# Mutating a minibinder against a Halochromatium protein

The target is a restriction endonuclease domain-containing protein from Halochromatium sp.

Target sequence: MLSDLDGDLGSVLQERFALLNQRHSFKPGDLVCWKPGLKNRRVPAYGNPAVVLEVLEAPITDGETESGSTYFREPLSLVLGLFWDREPGRGDFVAFHFDGRRFEPFEPERA

Starting binder: SSEREELVEELLKLAEKKGGNKKAAAKVFELIIEVAKEEGEYELAKDLDSQYLNVKKAKNKAELKKIFNVAIGLVESPKVLRRMIKVLKQ

Predicted complex (target, then binder):
Amino acid sequence: MLSDLDGDLGSVLQERFALLNQRHSFKPGDLVCWKPGLKNRRVPAYGNPAVVLEVLEAPITDGETESGSTYFREPLSLVLGLFWDREPGRGDFVAFHFDGRRFEPFEPERA
Amino acid sequence: SSEREELVEELLKLAEKKGGNKKAAAKVFELIIEVAKEEGEYELAKDLDSQYLNVKKAKNKAELKKIFNVAIGLVESPKVLRRMIKVLKQ
Repeated sequence: MLSDLDGDLGSVLQERFALLNQRHSFKPGDLVCWKPGLKNRRVPAYGNPAVVLEVLEAPITDGETESGSTYFREPLSLVLGLFWDREPGRGDFVAFHFDGRRFEPFEPERA
Repeated sequence: SSEREELVEELLKLAEKKGGNKKAAAKVFELIIEVAKEEGEYELAKDLDSQYLNVKKAKNKAELKKIFNVAIGLVESPKVLRRMIKVLKQ
């Protein structure tokens, strides 16, 4: 598939590493979105905001949960809220757990 | 589209029947997460695990139903839906 990754892979990897290391201090109520190229979950979509519900000082690691995935040991440090926009459950406000390093502040339209 | 929608509806009814309290709901999630992993649907498995974490905080059946709605609504593949249904019927 043709994608942004068809170019200089080394430079893309370095850029993604730098983005991942750019830490943000989040607090409940902040709007956030995926950093470019670092989305690794089905929701939210790129460009769609979510709101910070909770910042977990003791991140949850997948391999430490009873049912968690053992394939990736990604620390889940951020609980985000978003409105569910598909059936079933359209309109519900729902929470998901994420690695906060993958998110950046959402900047509303600057008109 | 109608096949997926019918499978989603069937799976949701079954999950609600089998997962009527927090302990039972947790077991339902453990089963469907394993199906997702077995099918190589690792992003789905992570999203299901996140909803599994929400089961522990659910206060009542209505909150469990909302959690199931979101979790099952994430499943796109009719094949994966059929396997989840099969596992829950056992």

Nothing here was measured: the structures are predictions, and every judgement of binding was inferred from them.

## 1. E6K + A26L + D49F

Binder Asp49, on helix 3, sat close to the like charge of target Asp62, while Glu6 and Ala26 made no steady contact. The mutant was a better predicted binder than the starting design and became the incumbent.

Phe49 packed against target Ile60, Thr61, Asp62 and Leu76, and the other two positions stayed out of contact. Trading repulsion for a ring on a partly hydrophobic patch probably outweighed the loss of binder Lys46's salt bridge to target Asp62, though the mutations were not tested separately.

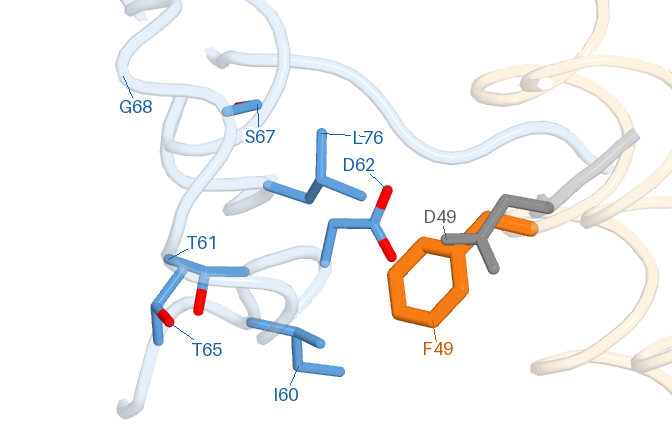
D49F is shown by target Ile60, Thr61, Asp62 and Leu76, with the old side chain gray, the new one orange and the target's residues blue. Dashes in these pictures mark polar contacts in a single prediction; the text counts only contacts that most of the models share.

## 2. E9A + K46L

Binder Lys46, also on helix 3, lay against target Arg41 and Tyr71, hydrogen-bonded to the Tyr71 backbone and formed a salt bridge with Glu74. Glu9 had no steady partner. This pair gave a better predicted binder and was carried forward.

Ala9 remained out of contact. Leu46 packed on target Arg41, Glu74 and Leu76, and binder Ser50 gained a backbone hydrogen bond to target His97. The site may value nonpolar packing above a salt bridge, especially with a positive arginine alongside.

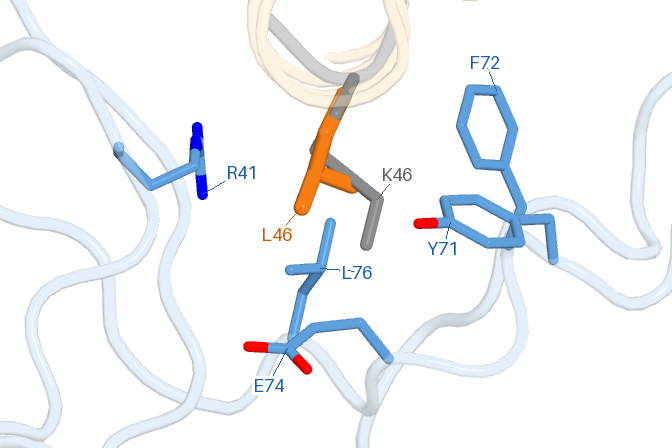
K46L sits among target Arg41, Tyr71, Phe72, Glu74 and Leu76.

## 3. Y42W + D47E + F49N + K57R

On binder helix 3, Tyr42 touched target Tyr71, Asp47 paired with Arg41 and packed on Phe96, Phe49 covered the Ile60 patch, and Lys57 paired with Glu54. The result was a much poorer predicted binder than the incumbent.

Trp42 and Arg57 kept their partners, but Asn49 made no steady contact, and the longer Glu47 left target Arg41 and Phe96 for Arg42. Losing the ring at 49 and redirecting the acid at 47 are both plausible causes.

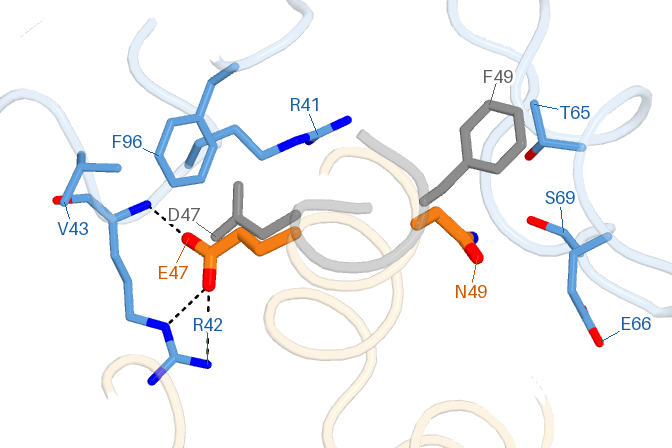
D47E and F49N are drawn with target Arg41, Arg42, Thr65 and Phe96.

## 4. K37L + L46W + S50T

Binder Lys37, on helix 2, formed a salt bridge with target Asp62. Leu46 packed on target Arg41, Glu74 and Leu76, and Ser50 hydrogen-bonded to both the backbone and side chain of target His97. Together the mutations made a far poorer predicted binder.

Leu37 touched target Tyr71, with the bridge gone. Trp46 traded target Leu76 for Asn40 and Phe72, while Thr50 still touched His97 but hydrogen-bonded to Arg41 instead. Extra bulk at 46 and 50 may have unseated the helix.

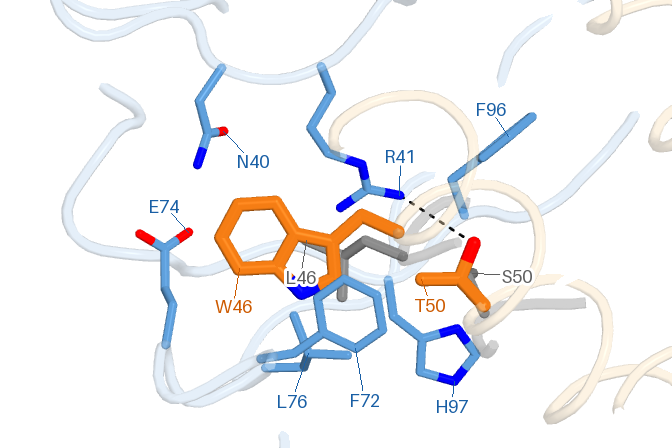
L46W and S50T appear beside target Asn40, Arg41, Phe72, Leu76 and His97.

## 5. Q51Y + L53S + N69I + V70W

On binder helix 3, Gln51 hydrogen-bonded to the target Ala95 backbone and Leu53 packed on Ile60 and His97. On helix 4, Asn69 touched target Pro88, and Val70 sat against Trp84, Val94 and Phe96. This mutant was a much poorer predicted binder.

Tyr51 packed on target Phe96 without the backbone bond, Ser53 hardly reached its partners, and Ile69 stayed on Pro88. Trp70 gained a hydrogen bond to target Asp92 but left Phe96. Binder Ser50 also lost hydrogen bonds to target His97, suggesting that the larger rings disturbed the fit along that strand.

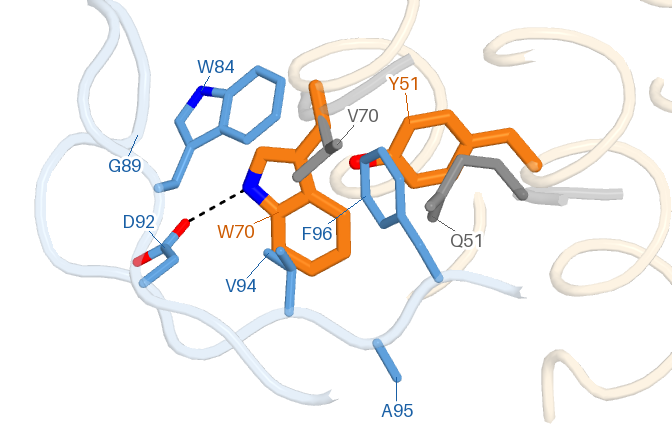
V70W and Q51Y face target Trp84, Asp92, Val94, Ala95 and Phe96.

## 6. A45E + Q51F + N54R + V70I

Binder Ala45 grazed target Phe72, Gln51 and Asn54 both hydrogen-bonded to the target Ala95 backbone, and Val70 occupied the aromatic patch at target Trp84 and Phe96. Again the outcome was a far poorer predicted binder.

Glu45 brought a negative charge near target Asp62, whose bridge to binder Lys37 disappeared. Phe51 and Arg54 offered only packing, on target Phe96 and Ala95 respectively, and Ile70 kept just Trp84. Exposed backbone needs polar partners, so losing both amides was probably costly.

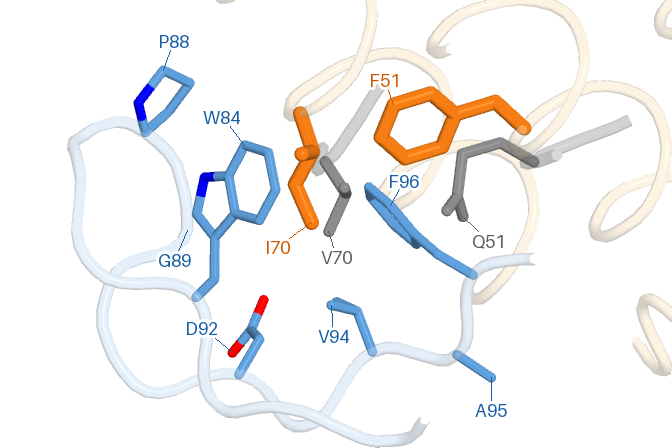
V70I and Q51F are shown against target Trp84, Val94, Ala95 and Phe96.

## 7. D47W + N54S

Binder Asp47 held the salt bridge to target Arg41 and touched Phe96, while Asn54 bonded to the target Ala95 backbone. Changing both produced a much poorer predicted binder.

Trp47 packed broadly, on target Arg41, Val43, Trp84, Phe96 and Phe98, whereas Ser54 only brushed His97. Binder Val70 lost touch with target Trp84. The new hydrophobic surface apparently could not repay the lost polar interactions and displaced packing.

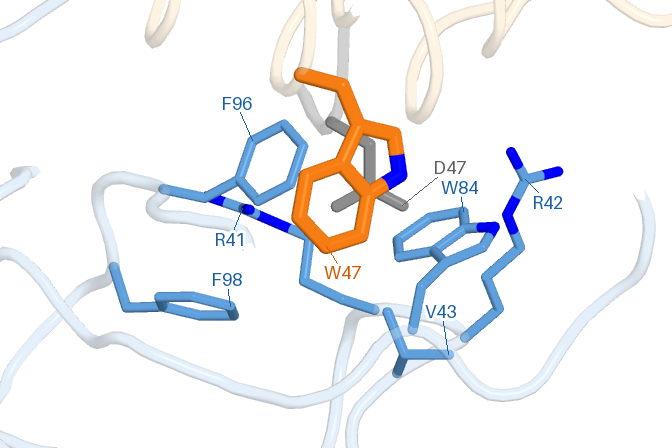
D47W lies among target Arg41, Val43, Trp84, Phe96 and Phe98.

## 8. D47Y + S50T + L53F + N54M

These binder positions run along one face of helix 3, where Asp47 met target Arg41 and Phe96, Ser50 met His97, Leu53 met Ile60 and His97, and Asn54 met Ala95. The mutant came out a far poorer predicted binder.

Tyr47 hydrogen-bonded to the target Val43 backbone but gave up the Arg41 bridge. Thr50, Phe53 and Met54 merely packed, on target His97, Ile60 and Ala95 respectively. As in mutant 4, threonine failed to reproduce serine's bonds to His97, perhaps because its methyl group hinders the required geometry.

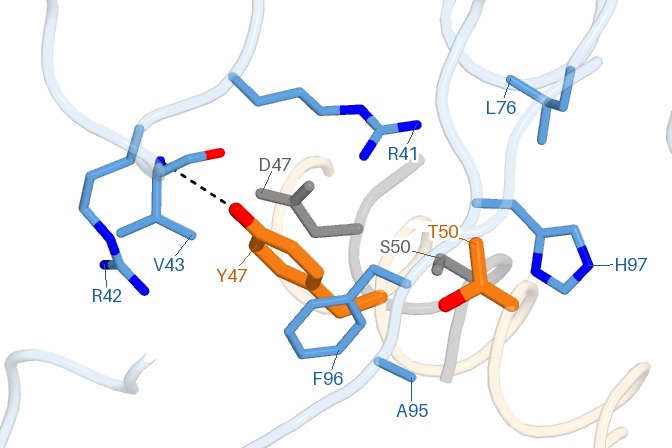
D47Y and S50T are drawn near target Arg41, Val43, Phe96 and His97.

## 9. D47V + F49K + V70W

Binder Asp47 paired with target Arg41, Phe49 lay across Ile60, Thr61, Asp62, Thr65 and Leu76, and Val70 packed on Trp84, Val94 and Phe96. This was a much poorer predicted binder, with no reliable placement on the target.

New contacts therefore could not be read. Removing a salt bridge while altering two packing sites may have left too little to anchor it.

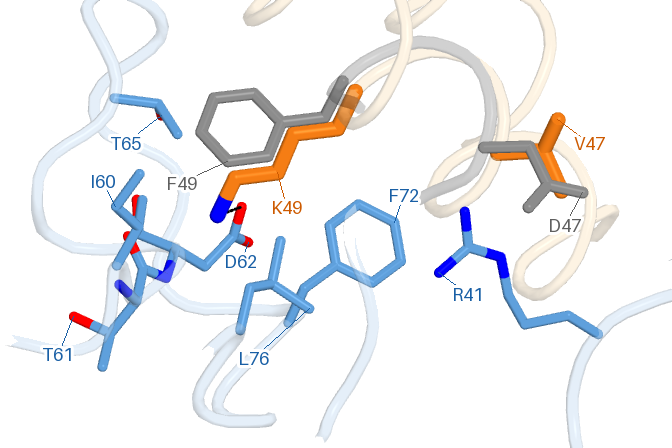
F49K and D47V are shown with target Arg41, Ile60, Asp62 and Leu76.

## 10. I33F + L74T + E76V

Binder Leu74, on helix 4, packed on target Trp84 and Phe96 and made a backbone hydrogen bond to Arg42. Glu76, in the following loop, paired with target Arg86, and Ile33 had no steady contact. The combination was a far poorer predicted binder whose position could not be modelled confidently.

Threonine offers less nonpolar surface than leucine, and valine cannot form a salt bridge. Either could matter, as could an effect of Phe33 on the binder's fold.

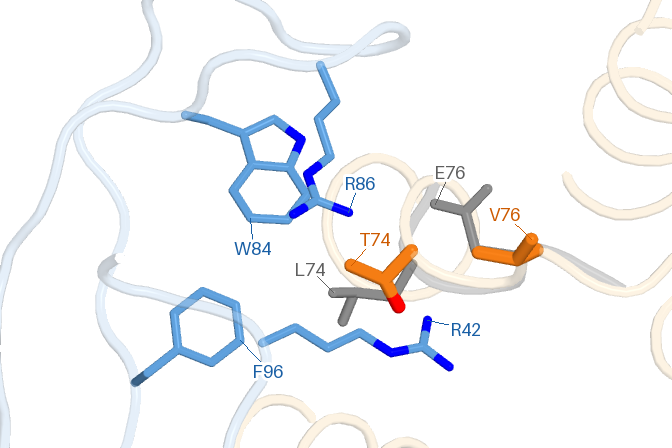
L74T and E76V, overlaid on the incumbent's pose, appear by target Arg42, Trp84, Arg86 and Phe96.

## 11. E41M + K56R

Binder Glu41, in the loop before helix 3, had no steady contact in the incumbent, and Lys56 only skimmed target Glu64. The mutant was a much poorer predicted binder, and its docking was uncertain.

The incumbent's contacts do not explain this. Glu41 had paired with target Arg42 in the starting design, so its charge may still have mattered.

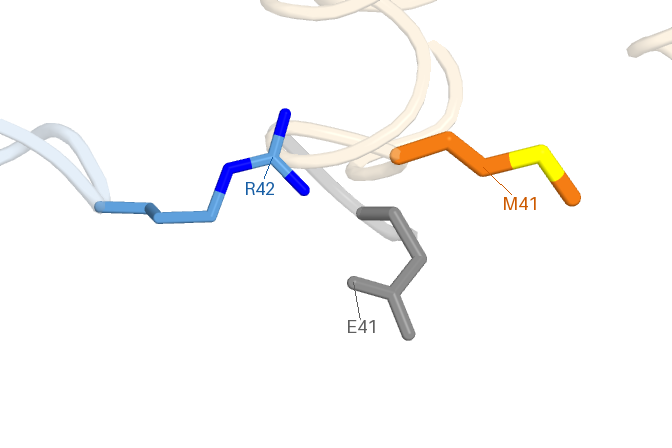
E41M is shown with target Arg42.

## 12. L12V + E34R + L46M

Binder Leu12, on helix 1, touched target Pro88, Glu34 had no steady partner, and Leu46 packed on target Arg41, Glu74 and Leu76. This was about as good a predicted binder as the incumbent, which stayed in place.

Val12 lost its contact, Arg34 just reached target Glu66, and Met46 packed on Arg41 and Phe72. Position 46 seems to accept another medium-sized hydrophobic residue, and the Leu12 contact looks dispensable.

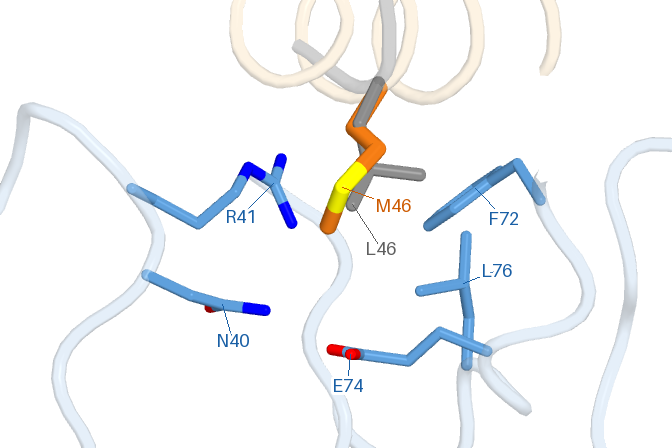
L46M sits by target Arg41, Phe72, Glu74 and Leu76.

## 13. S1P + E30K + K66I + I72A

Of these binder residues, only Lys66 on helix 4 had a steady contact, packing on target Asp92 without a salt bridge. The mutant proved a better predicted binder and became the new incumbent.

Ile66 also packed on target Asp92, Lys30 came marginally within reach of Glu64, and Pro1 and Ala72 made no steady contact. So little change leaves the gain unexplained, although a positive residue at 30 may suit the target's acidic Glu64 and Glu66.

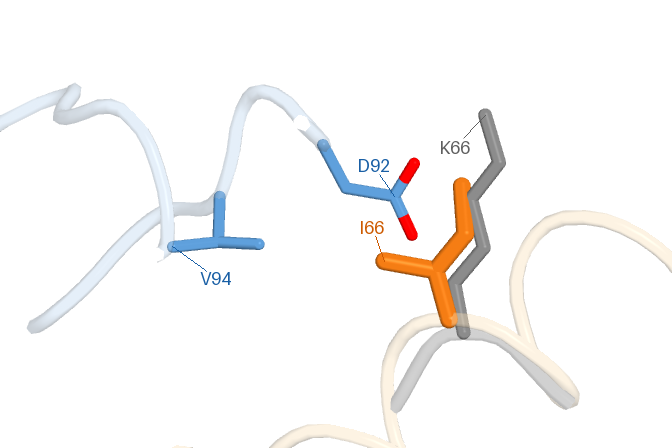
K66I is drawn beside target Asp92 and Val94.

## 14. L53F + N69K

Binder Leu53 rested on target Ile60 and His97, and Asn69 on target Pro88. Replacing them gave a far poorer predicted binder with no dependable binding orientation.

Phe53 had lost contact with target His97 in mutant 8 and may fit badly here too, but its effect cannot be separated from that of Lys69.

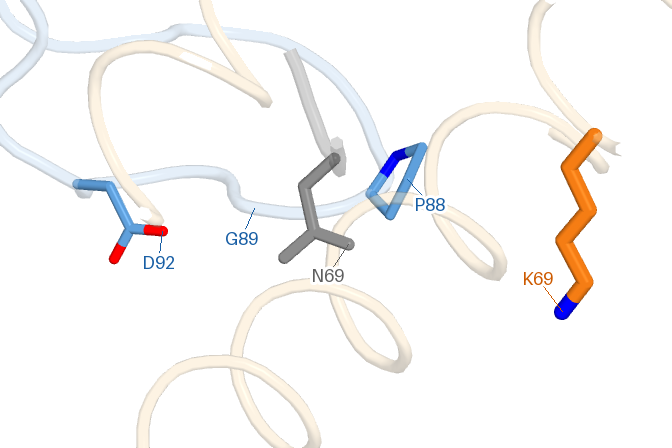
N69K, superposed on the incumbent's pose, is shown near target Pro88, Gly89 and Asp92.

## 15. K37Q + F49A + Y52L + L74F

Binder Lys37 paired with target Asp62 and touched Phe72, Phe49 covered the Ile60 patch, Tyr52 grazed Glu64, and Leu74 packed on Trp84 and Phe96. The mutant was a much poorer predicted binder.

Ala49 and Leu52 now touched target Tyr71, which Gln37 barely reached. Phe74 kept leucine's contacts and added packing on target Arg42 and Val43, but binder Asp47 came off target Phe96. Vacating the Ile60 patch and losing the Asp62 bridge probably outweighed any extra packing.

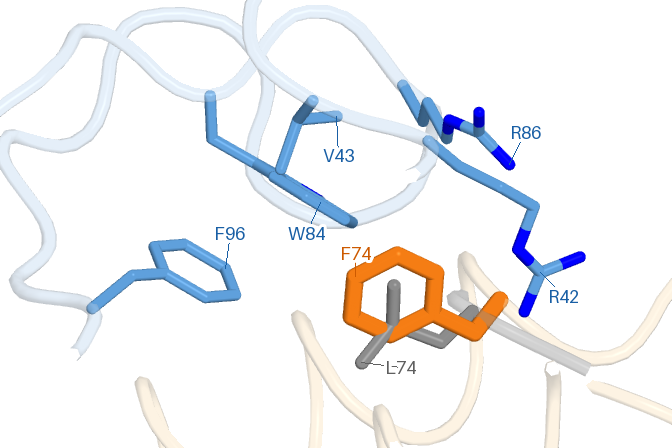
L74F is shown among target Arg42, Val43, Trp84 and Phe96.

## 16. E43N + A45D + Y52F + V70L

Binder Glu43 packed on target Asn40 and Arg41 and hydrogen-bonded to the Arg41 backbone. Ala45 touched target Phe72, Tyr52 brushed Glu64, and Val70 met Trp84, Val94 and Phe96. The result was a poorer predicted binder, and the incumbent was kept.

Asn43 bonded to the target Asn40 backbone instead, Phe52 had no steady contact, and Leu70 lost Phe96. Asp45, like Glu45 earlier, sat near target Asp62, so repulsion is a likely contributor.

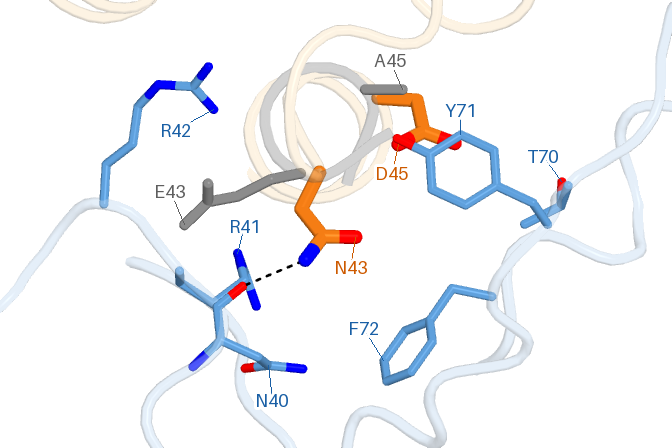
E43N and A45D appear with target Asn40, Arg41, Tyr71 and Phe72.

## The best design and what the target wants

Mutant 13 was the best overall, a far better predicted binder than the start, with a confidently modelled interface. It carried S1P + E6K + E9A + A26L + E30K + K46L + D49F + K66I + I72A.

Final binder: PSEREKLVAELLKLAEKKGGNKKAALKVFKLIIEVAKEEGEYELALDLFSQYLNVKKAKNKAELKIIFNVAAGLVESPKVLRRMIKVLKQ

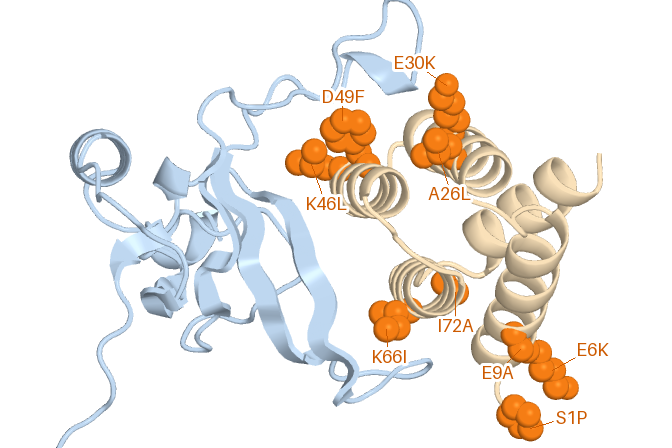
The whole final complex shows the target in pale blue, the binder in pale orange and the side chains that differ from the start as orange spheres.

Because mutations always came in groups, the preferences at single positions are inferences. The predictions favor an interface carried by binder helices 3 and 4. For packing, they favor phenylalanine at 49 over target Ile60 and Leu76, leucine or perhaps methionine at 46 against Arg41, and leucine at 53 against Ile60 and His97. Binder Val70 and Leu74 suit the aromatic patch at target Trp84 and Phe96.

For polar contacts, they favor binder Asp47 opposite target Arg41, a small Ser50 at His97, and the amides Gln51 and Asn54 on the Ala95 backbone. At the rim, they favor keeping binder Lys37 for target Asp62, Glu76 for Arg86, and possibly the acids at 41 and 43.

The predictions disfavor acids at binder 45 or 49, next to target Asp62, and small or polar replacements for Phe49. They also argue against enlarging binder 46 to tryptophan, enlarging Ser50 or Val70, and swapping the polar anchors on helix 3 for aromatic rings, even when those rings touch more of the target.